Substitutions in a minibinder against a lactoylglutathione lyase family enzyme

The target was a catechol 2,3-dioxygenase-like lactoylglutathione lyase family enzyme from Bacillaceae.

Target sequence: MSHRQIHSSLKVLLVSNLEKSKHYYREVLGCEVTEWWVIRDGFTGLAIKLLQADSPEDVSPNRCARGYNQTAPDVYCYVENWTALDELHAEFKEKGAKIVIEPWIDKEAGPWKEFAIVDPDNYCIAFGGTNENQQI

Starting binder sequence: SKYSGMSKSEIAKELKKLKSQLEKAESKEEQDRLKQQILEALQALVGANPTDEEMVGAAMIMDYFATKGVDDVKKEDVIILLKLLIETLESN

Predicted complex (target, then binder):
């Protein structure tokens, strides 16, 4: 039996309107939705705990921008390959997701392809990967 | 518990049975009894050489039970979480 002290980590997000966020993650992002979690592609896929913020000031998404002022997405999802990435992008676009970074390929560091969306509170979720199955 | 010492395969079968029983349970008393049995089966799963994803799923469900209280977790959410865990168990 492998002895691992930390098995995983999860993102916990404070949202302004929990029912609105649950609706978005279910209908736009295709998640299974429970009282606490939104889940897509199993427990180690996209899995986020959503909690109702006590006040508006507790809702504090990162700025979702690339290459300037070290702004980063709130959640980064690694995808299996570019086919999966393109299919996710097409699904999200069809379902009305707000896409803030259209798919692009980083040829200098690459090849690496990614895109990003935002949720109702502007929490940014990025999706990226190589054109092969790679493990981090 | 009666699940202690079961293999992962045996626990998966028990979780499927418990999920089905919970889906059909109408009284709060029966639901709470089944939720307690589900918690005990999840505890046994942790000791039955789970994969990493199975461990994460079990931990998330047990955290829900521990934080809300076994009797206060929503039946419908437990069913969704068990469905996902059973799918994980069956994919390996």
């Amino acid at each position: 039996m492998s002895h691992r002290q930390i098995h995983s980590s999860l993102k916990v997000l404070l949202v302004s309107n929990l029912e609105k966020s649950k609706h978005y993650y279910r209908e736009v992002l295709g998640c299974e939705v429970t009282e606490w979690w939104v889940i897509r592609d199993g427990f180690t896929g996209l899995a986020i705990k959503l909690l109702q913020a006590d006040s508006p000031e507790d809702v504090s998404p990162n700025r979702c921008a690339r290459g300037y002022n070290q702004t980063a997405p709130d959640v980064y999802c690694y995808v299996e390959n570019w086919t999966a990435l393109d299919e996710l992008h097409a699904e999200f676009k069809e379902k009305g997701a707000k896409i803030v970074i259209e798919p692009w390929i980083d040829k200098e560091a690459g090849p690496w392809k990614e895109f990003a969306i935002v949720d109702p509170d502007n929490y940014c979720i990025a999706f990226g990967g190589t054109n092969e199955n790679q493990q981090i | 518990s009666k699940y202690s010492g079961m293999s992962k395969s045996e626990i998966a079968k028990e979780l499927k049975k418990l999920k089905s029983q919970l889906e059909k349970a109408e009284s709060k008393e029966e639901q709470d009894r089944l939720k307690q049995q589900i918690l005990e089966a999840l505890q046994a799963l942790v000791g039955a050489n789970p994969t990493d994803e199975e461990m994460v799923g079990a931990a998330m469900i047990m955290d829900y039970f521990a934080t809300k209280g076994v009797d206060d977790v929503k039946k419908e959410d437990v069913i969704i979480l068990l469905k996902l865990l059973i799918e994980t168990l069956e994919s390996n």

All structures and binding changes were computed from a predicted model of each complex, not measured.

1. The starting binder was the first template, the best design so far. It received p.Asp63Ser/p.Tyr64Arg/p.Lys83Glu. Binder Asp63 and Lys83 had formed salt bridges with target Lys49 and Glu32, respectively, while Tyr64 had hydrogen-bonded to target Glu35 and rested against Trp36 and Trp37. The mutant was predicted to bind far worse and was discarded. No reliable binding mode emerged; disrupted charge pairing and lost aromatic packing could both have contributed.

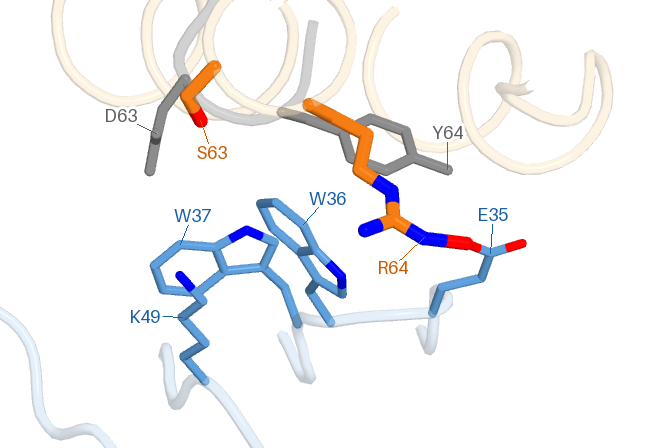
Binder p.Asp63Ser/p.Tyr64Arg beside target Glu35, Trp36, Trp37 and Lys49, with old side chains gray, new ones orange and target residues blue. Only one of the repeated predictions is pictured each time, with dashes for its possible hydrogen bonds; the text goes by what most predictions agree on, which may be fewer bonds.

2. In p.Ile80Val/p.Leu81Phe, two residues of binder helix 4 were replaced. Ile80 had touched target Glu32 and Thr34, and Leu81 target Thr34 and Trp37. The modelled complex was about as tight as with the template, which was retained. Val80 reached only Thr34, while Phe81 added target Phe43. Either both hydrophobic exchanges were tolerated or their effects cancelled.

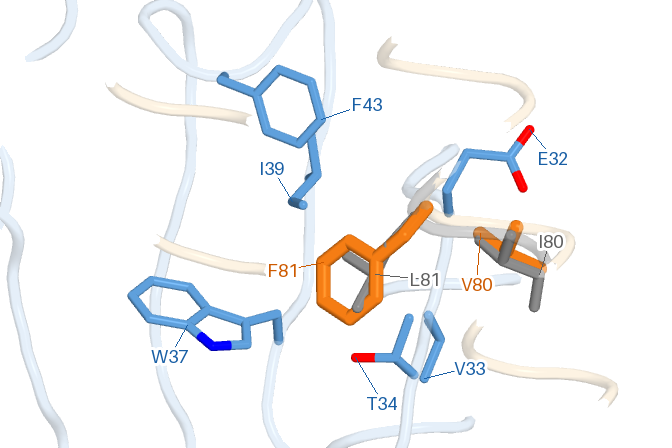
Binder p.Ile80Val/p.Leu81Phe with target Glu32, Thr34, Trp37 and Phe43.

3. The substitution p.Glu53Ile replaced a helix 3 glutamate that lay against target Phe43 and Thr44 and hydrogen-bonded to the Phe43 backbone. Calculations indicated that it disfavored complex formation, and it was dropped. The mutant could not be placed with confidence, perhaps because a hydrocarbon side chain cannot make polar contacts with this target loop.

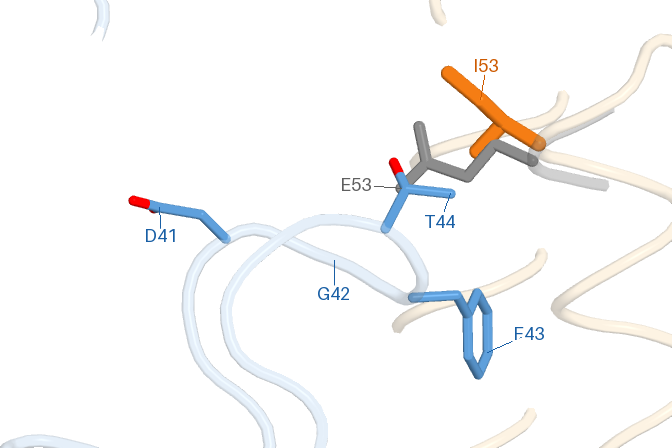
Binder p.Glu53Ile beside the target loop from Asp41 to Thr44.

4. The substitution p.Lys74His altered a binder loop residue that only grazed target Glu35. Grafting it onto the template left the predicted grip essentially unchanged, and it was not kept. His74 was just as peripheral, which probably explained the small effect.

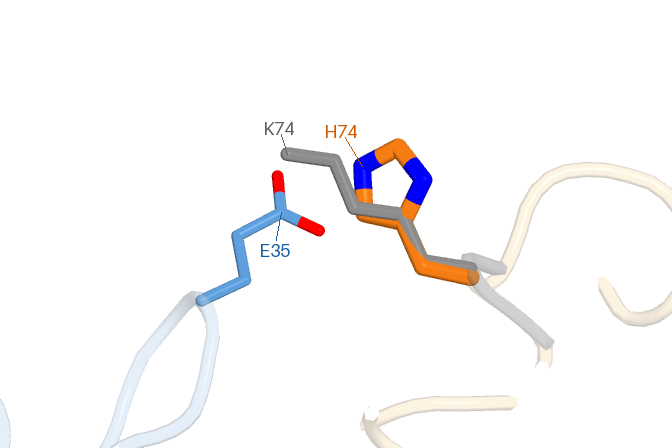
Binder p.Lys74His near target Glu35.

5. Of the residues replaced in p.Gln36Glu/p.Asp77Ser/p.Ile79Val, only binder Asp77 had consistently met the target. It touched Thr34 and Glu35 there and hydrogen-bonded to the Glu35 backbone, bringing two carboxylates close together. The predicted effect was much stronger binding, and this mutant became the template. Ser77 kept the backbone bond and the Thr34 contact, binder Glu36 and Val79 made no lasting contacts, and binder Met55 lost touch with target His7. Relief of charge repulsion was a plausible cause, although this mutant alone could not separate the three substitutions.

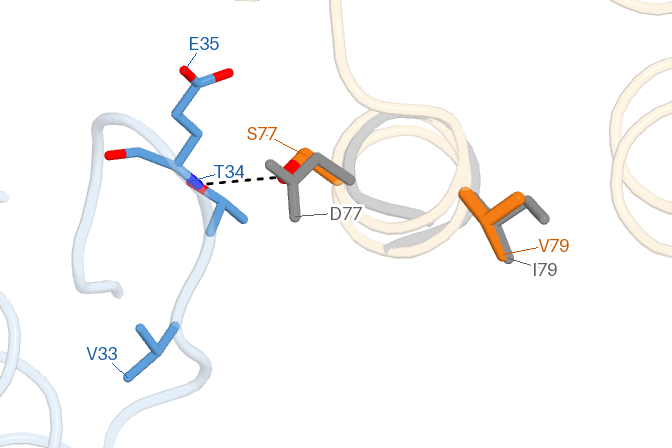
Binder p.Asp77Ser/p.Ile79Val with target Val33, Thr34 and Glu35.

6. With p.Glu53Tyr, an aromatic ring replaced the glutamate that bonded to the target Phe43 backbone and touched Phe43 and Thr44. The mutant was expected to bind worse, so the template stood. Tyr53 touched only Thr34, and a new contact between binder Leu81 and target Phe43 apparently did not make up for the lost glutamate.

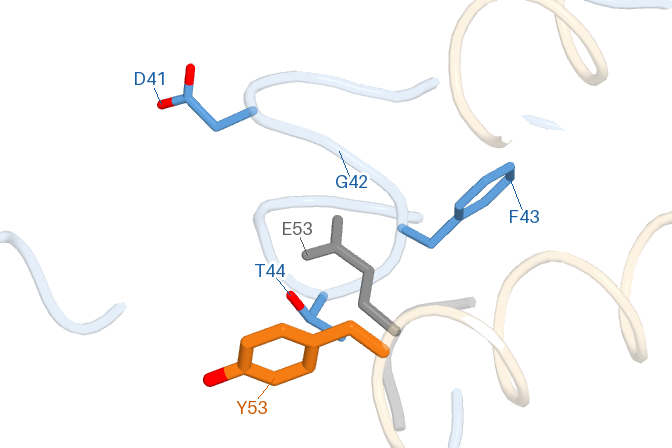
Binder p.Glu53Tyr with target Asp41, Gly42, Phe43 and Thr44.

7. The pair p.Val56Ser/p.Asp63Tyr altered helix 3, where Val56 had leaned on target Phe43 and Asp63 now only brushed target Trp36 and Lys49. The resulting complex was predicted to be tighter, and the mutant became the template. Ser56 hydrogen-bonded to target Ser8, while Tyr63 lay against target Trp36 and Trp37 and hydrogen-bonded to Lys49. Binder Asp52 gained packing with target Arg4 and a hydrogen bond to target His7, which binder Met55 touched again. Both new side chains seemed to suit their neighbors, hydroxyl meeting hydroxyl and ring meeting rings, but neither could be credited alone.

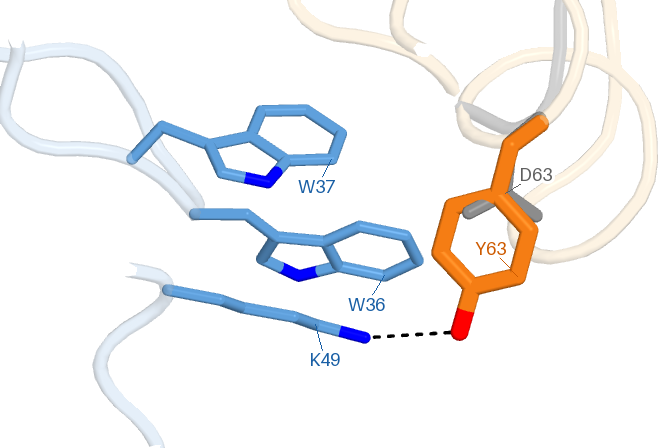
Binder p.Asp63Tyr with target Trp36, Trp37 and Lys49.

8. The mutant p.Glu53Arg/p.Lys74Gln/p.Leu81Gln changed three sites. In this template, Glu53 touched only target Thr44, Lys74 met target Glu35, and Leu81 covered target Thr34 and Trp37. Calculations indicated that the combination strongly disfavored complex formation, and it was rejected. No dependable arrangement was found. Charge reversal at position 53 and a polar amide in place of hydrophobic Leu81 were both possible causes.

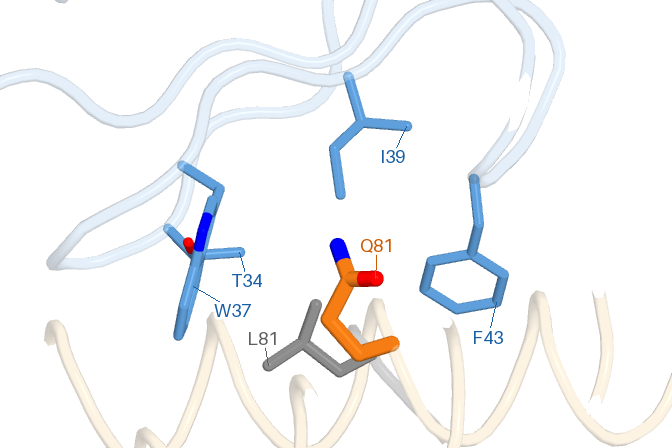
Binder p.Leu81Gln, laid onto the template's pose, with target Thr34, Trp37, Ile39 and Phe43.

9. In p.Lys83Ser/p.Leu84Ala, two helix 4 side chains were shortened. Lys83 had paired with target Glu32, and Leu84 had nestled against target Ile39 and Phe43. Introducing both loosened the predicted grip, and neither was kept. Ser83 made no stable contact and Ala84 reached only Phe43, although binder Ile80 picked up target Glu32. The cost probably came from the missing salt bridge, the reduced hydrophobic cover, or both.

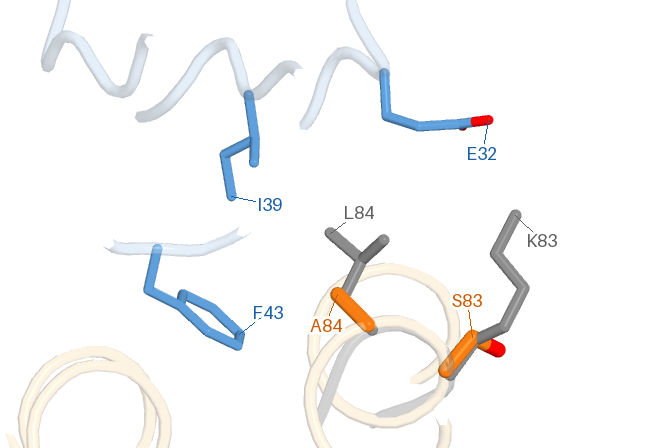
Binder p.Lys83Ser/p.Leu84Ala with target Glu32, Ile39 and Phe43.

10. The pair p.Tyr63Glu/p.Ser77Asp introduced two acids. Tyr63 had engaged target Trp36, Trp37 and Lys49, and Ser77 target Thr34 and the Glu35 backbone. The expected effect was weaker binding, and the template stayed. Glu63 formed a salt bridge with Lys49 but lost Trp37, Asp77 put its charge near Glu35, and binder Tyr64 and Lys74 no longer packed against that glutamate. Lost aromatic packing and renewed repulsion may have outweighed the new ion pair.

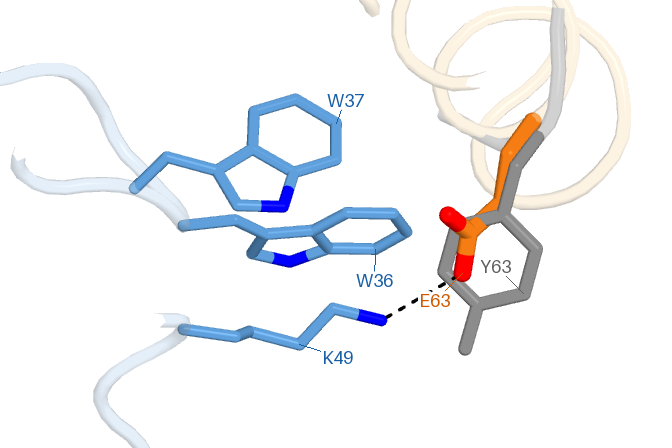
Binder p.Tyr63Glu with target Trp36, Trp37 and Lys49.

11. The next mutant carried p.Asp52Thr/p.Gly57Leu/p.Ile80Glu. Asp52 had made a salt bridge to target Arg4 and a hydrogen bond to His7, Gly57 had skimmed target Phe43, and Ile80 had touched target Thr34. It was predicted to bind far worse and was set aside. Its position on the target was uncertain, so a broken salt bridge, crowding at position 57 and an added acid near target Glu32 remained conjectures.

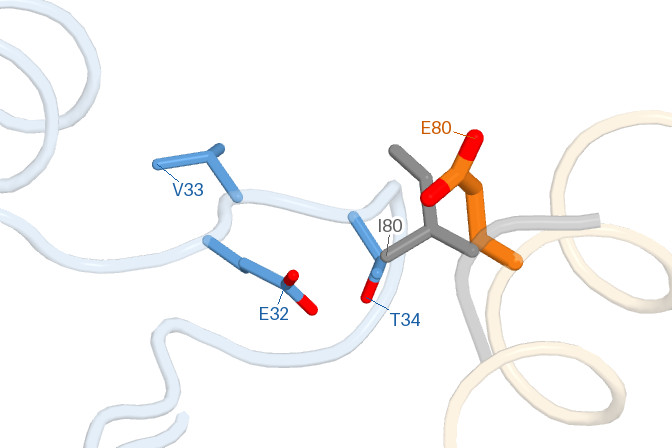
Binder p.Ile80Glu with target Glu32, Val33 and Thr34.

12. In p.Met55Asn/p.Met60Leu/p.Lys68Trp, all three sites lay on helix 3. Met55 had touched target His7, Met60 had rested on target Trp37 and Phe43, and Lys68 had paired with target Glu35 while lying along Trp36. The computed complex was far looser than with the template, which was retained. No trustworthy structure resulted; altered packing at either methionine or loss of the salt bridge might have been responsible.

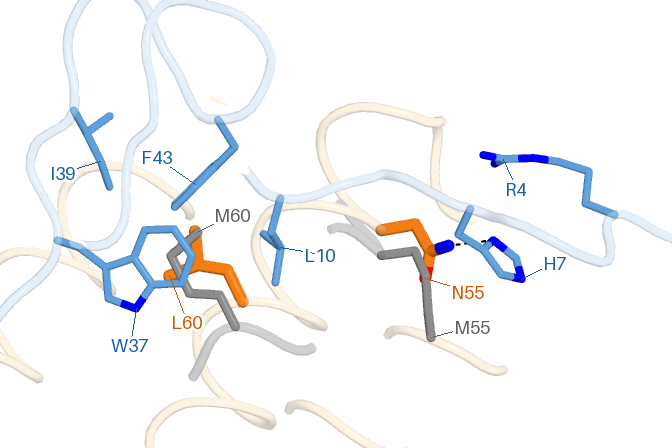
Binder p.Met55Asn/p.Met60Leu with target His7, Leu10, Trp37 and Phe43.

13. The substitution p.Lys74Asp reversed the charge of the loop residue resting against target Glu35. Calculations indicated that it favored complex formation, and the mutant became the template. Asp74 touched Glu35 as the lysine had. The contacts did not explain the gain, which simple charge pairing would not have suggested.

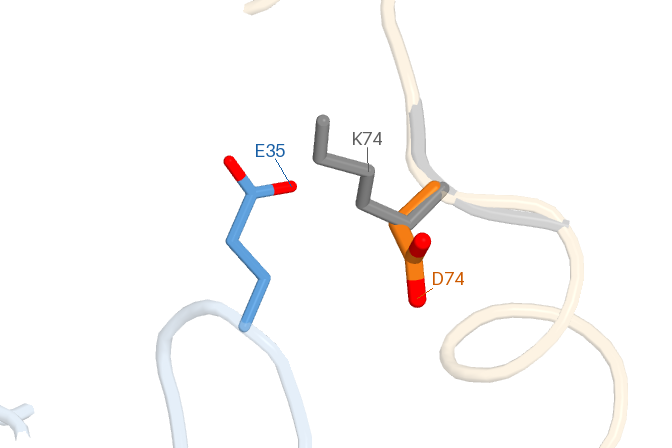
Binder p.Lys74Asp near target Glu35.

14. The pair p.Glu53Lys/p.Ile80Met replaced Glu53, here touching target Phe43 and Thr44 and bonded to the Phe43 backbone, and Ile80, which touched target Thr34. Grafting it onto the template greatly loosened the modelled grip, and it was discarded. Lys53 scarcely reached the target loop, and Met80 gained a contact with target Glu32 that binder Leu84 lost. The earlier single mutants made position 53 the likelier cause, without excluding Met80.

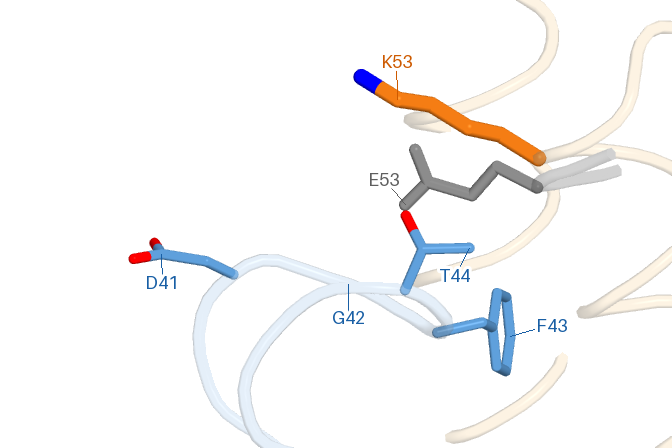
Binder p.Glu53Lys beside target Asp41 to Thr44.

15. The substitutions p.Glu53Gln/p.Met55Leu/p.Tyr64Phe each roughly preserved size. Glu53 had held target Phe43 and Thr44, Met55 target His7, and Tyr64 target Glu35, Trp36 and Trp37. The predicted effect was much weaker binding, and none was kept. Leu55 and Phe64 retained their packing partners, but the hydrogen bonds from positions 53 and 64 vanished, Gln53 touched only Thr44, and the charge of binder Asp74 came close to target Glu35. Similar shape apparently could not replace the polar interactions.

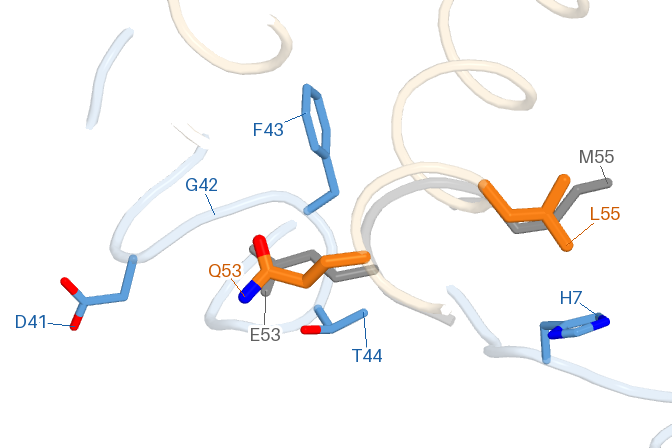
Binder p.Glu53Gln/p.Met55Leu with target His7, Phe43 and Thr44.

16. The substitution p.Gly47Lys added a side chain in helix 2, where the glycine had no regular contact with the target. The mutant was predicted to bind about equally well, and the template was unchanged. Lys47 found no steady partner either, presumably because it lay outside the interface.

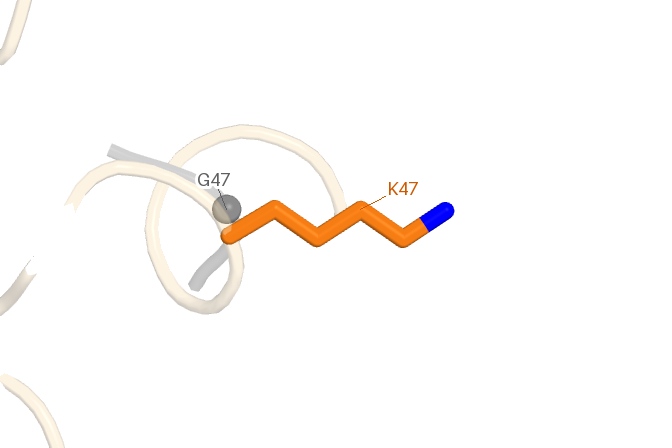
Binder p.Gly47Lys, with no target residue near enough to be drawn.

17. The pair p.Tyr64Met/p.Ser77Lys replaced two hydrogen-bond partners of target Glu35. Tyr64 had also touched target Trp36 and Trp37, and Ser77 target Thr34. The complex was expected to be far looser, and the mutant was dropped. It could not be positioned reliably. Loss of the tyrosine ring and hydroxyl, or the bulk of Lys77, may have overridden any attraction to Glu35.

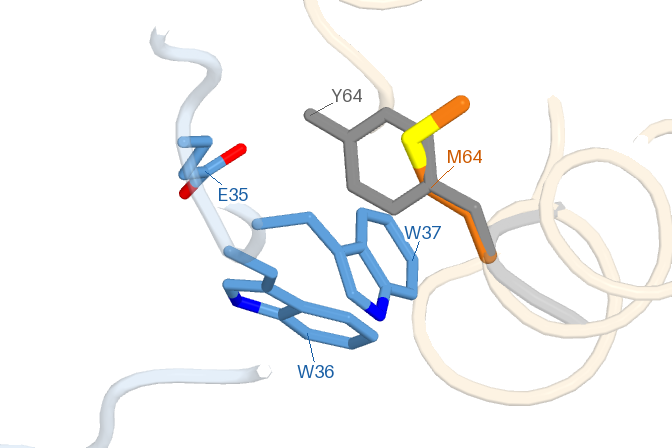
Binder p.Tyr64Met, laid onto the template's pose, with target Glu35, Trp36 and Trp37.

18. The substitution p.Ser77Asp restored the starting residue where serine touched target Thr34 and bonded to the Glu35 backbone. Calculations indicated that it strongly disfavored complex formation, so serine stayed. Asp77 kept the backbone bond but set its carboxylate beside Glu35, and binder Tyr64 and Asp74 lost their packing with that residue. This isolated change supported the inference that relieving repulsion had helped mutant 5.

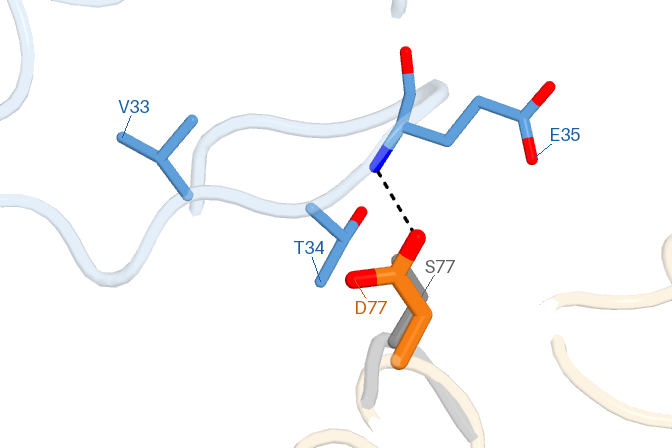
Binder p.Ser77Asp with target Val33, Thr34 and Glu35.

The best design was mutant 13, which carried p.Gln36Glu/p.Val56Ser/p.Asp63Tyr/p.Lys74Asp/p.Asp77Ser/p.Ile79Val. Its interface was modelled with confidence, and it was predicted to bind far better than the starting binder.

Final binder sequence: SKYSGMSKSEIAKELKKLKSQLEKAESKEEQDRLKEQILEALQALVGANPTDEEMSGAAMIMYYFATKGVDDVDKESVVILLKLLIETLESN

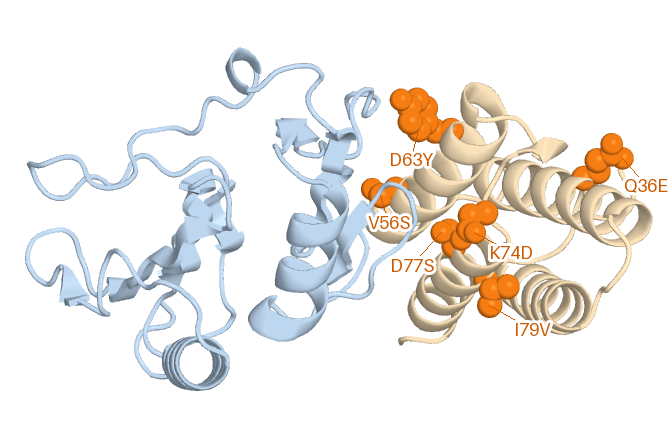
The whole final complex, with the target pale blue, the binder pale orange and side chains that differ from the start as orange spheres.

The predictions favored an interface carried by binder helices 3 and 4, with hydrophobic Met60, Leu81, Leu84 and Leu85 covering the patch formed by target Trp37, Ile39 and Phe43. Tyrosines at binder positions 63 and 64 set rings against target Trp36 and Trp37 and hydrogen-bonded to target Lys49 and Glu35, respectively. Around them, binder Asp52, Lys68 and Lys83 complemented the charges of target Arg4, Glu35 and Glu32, and binder Ser56 offered a hydroxyl to target Ser8. These positions were changed only in groups or not at all, so their individual importance remained uncertain.

The clearest predicted preferences in the binder were glutamate at 53, facing the target's Phe43 loop, small neutral serine at 77, against the target's Glu35 backbone, and, for no evident reason, aspartate at 74. The predictions argued against aspartate at 77, every tested replacement of Glu53, and combinations that stripped away salt bridges, hydrophobic cover or the tyrosines.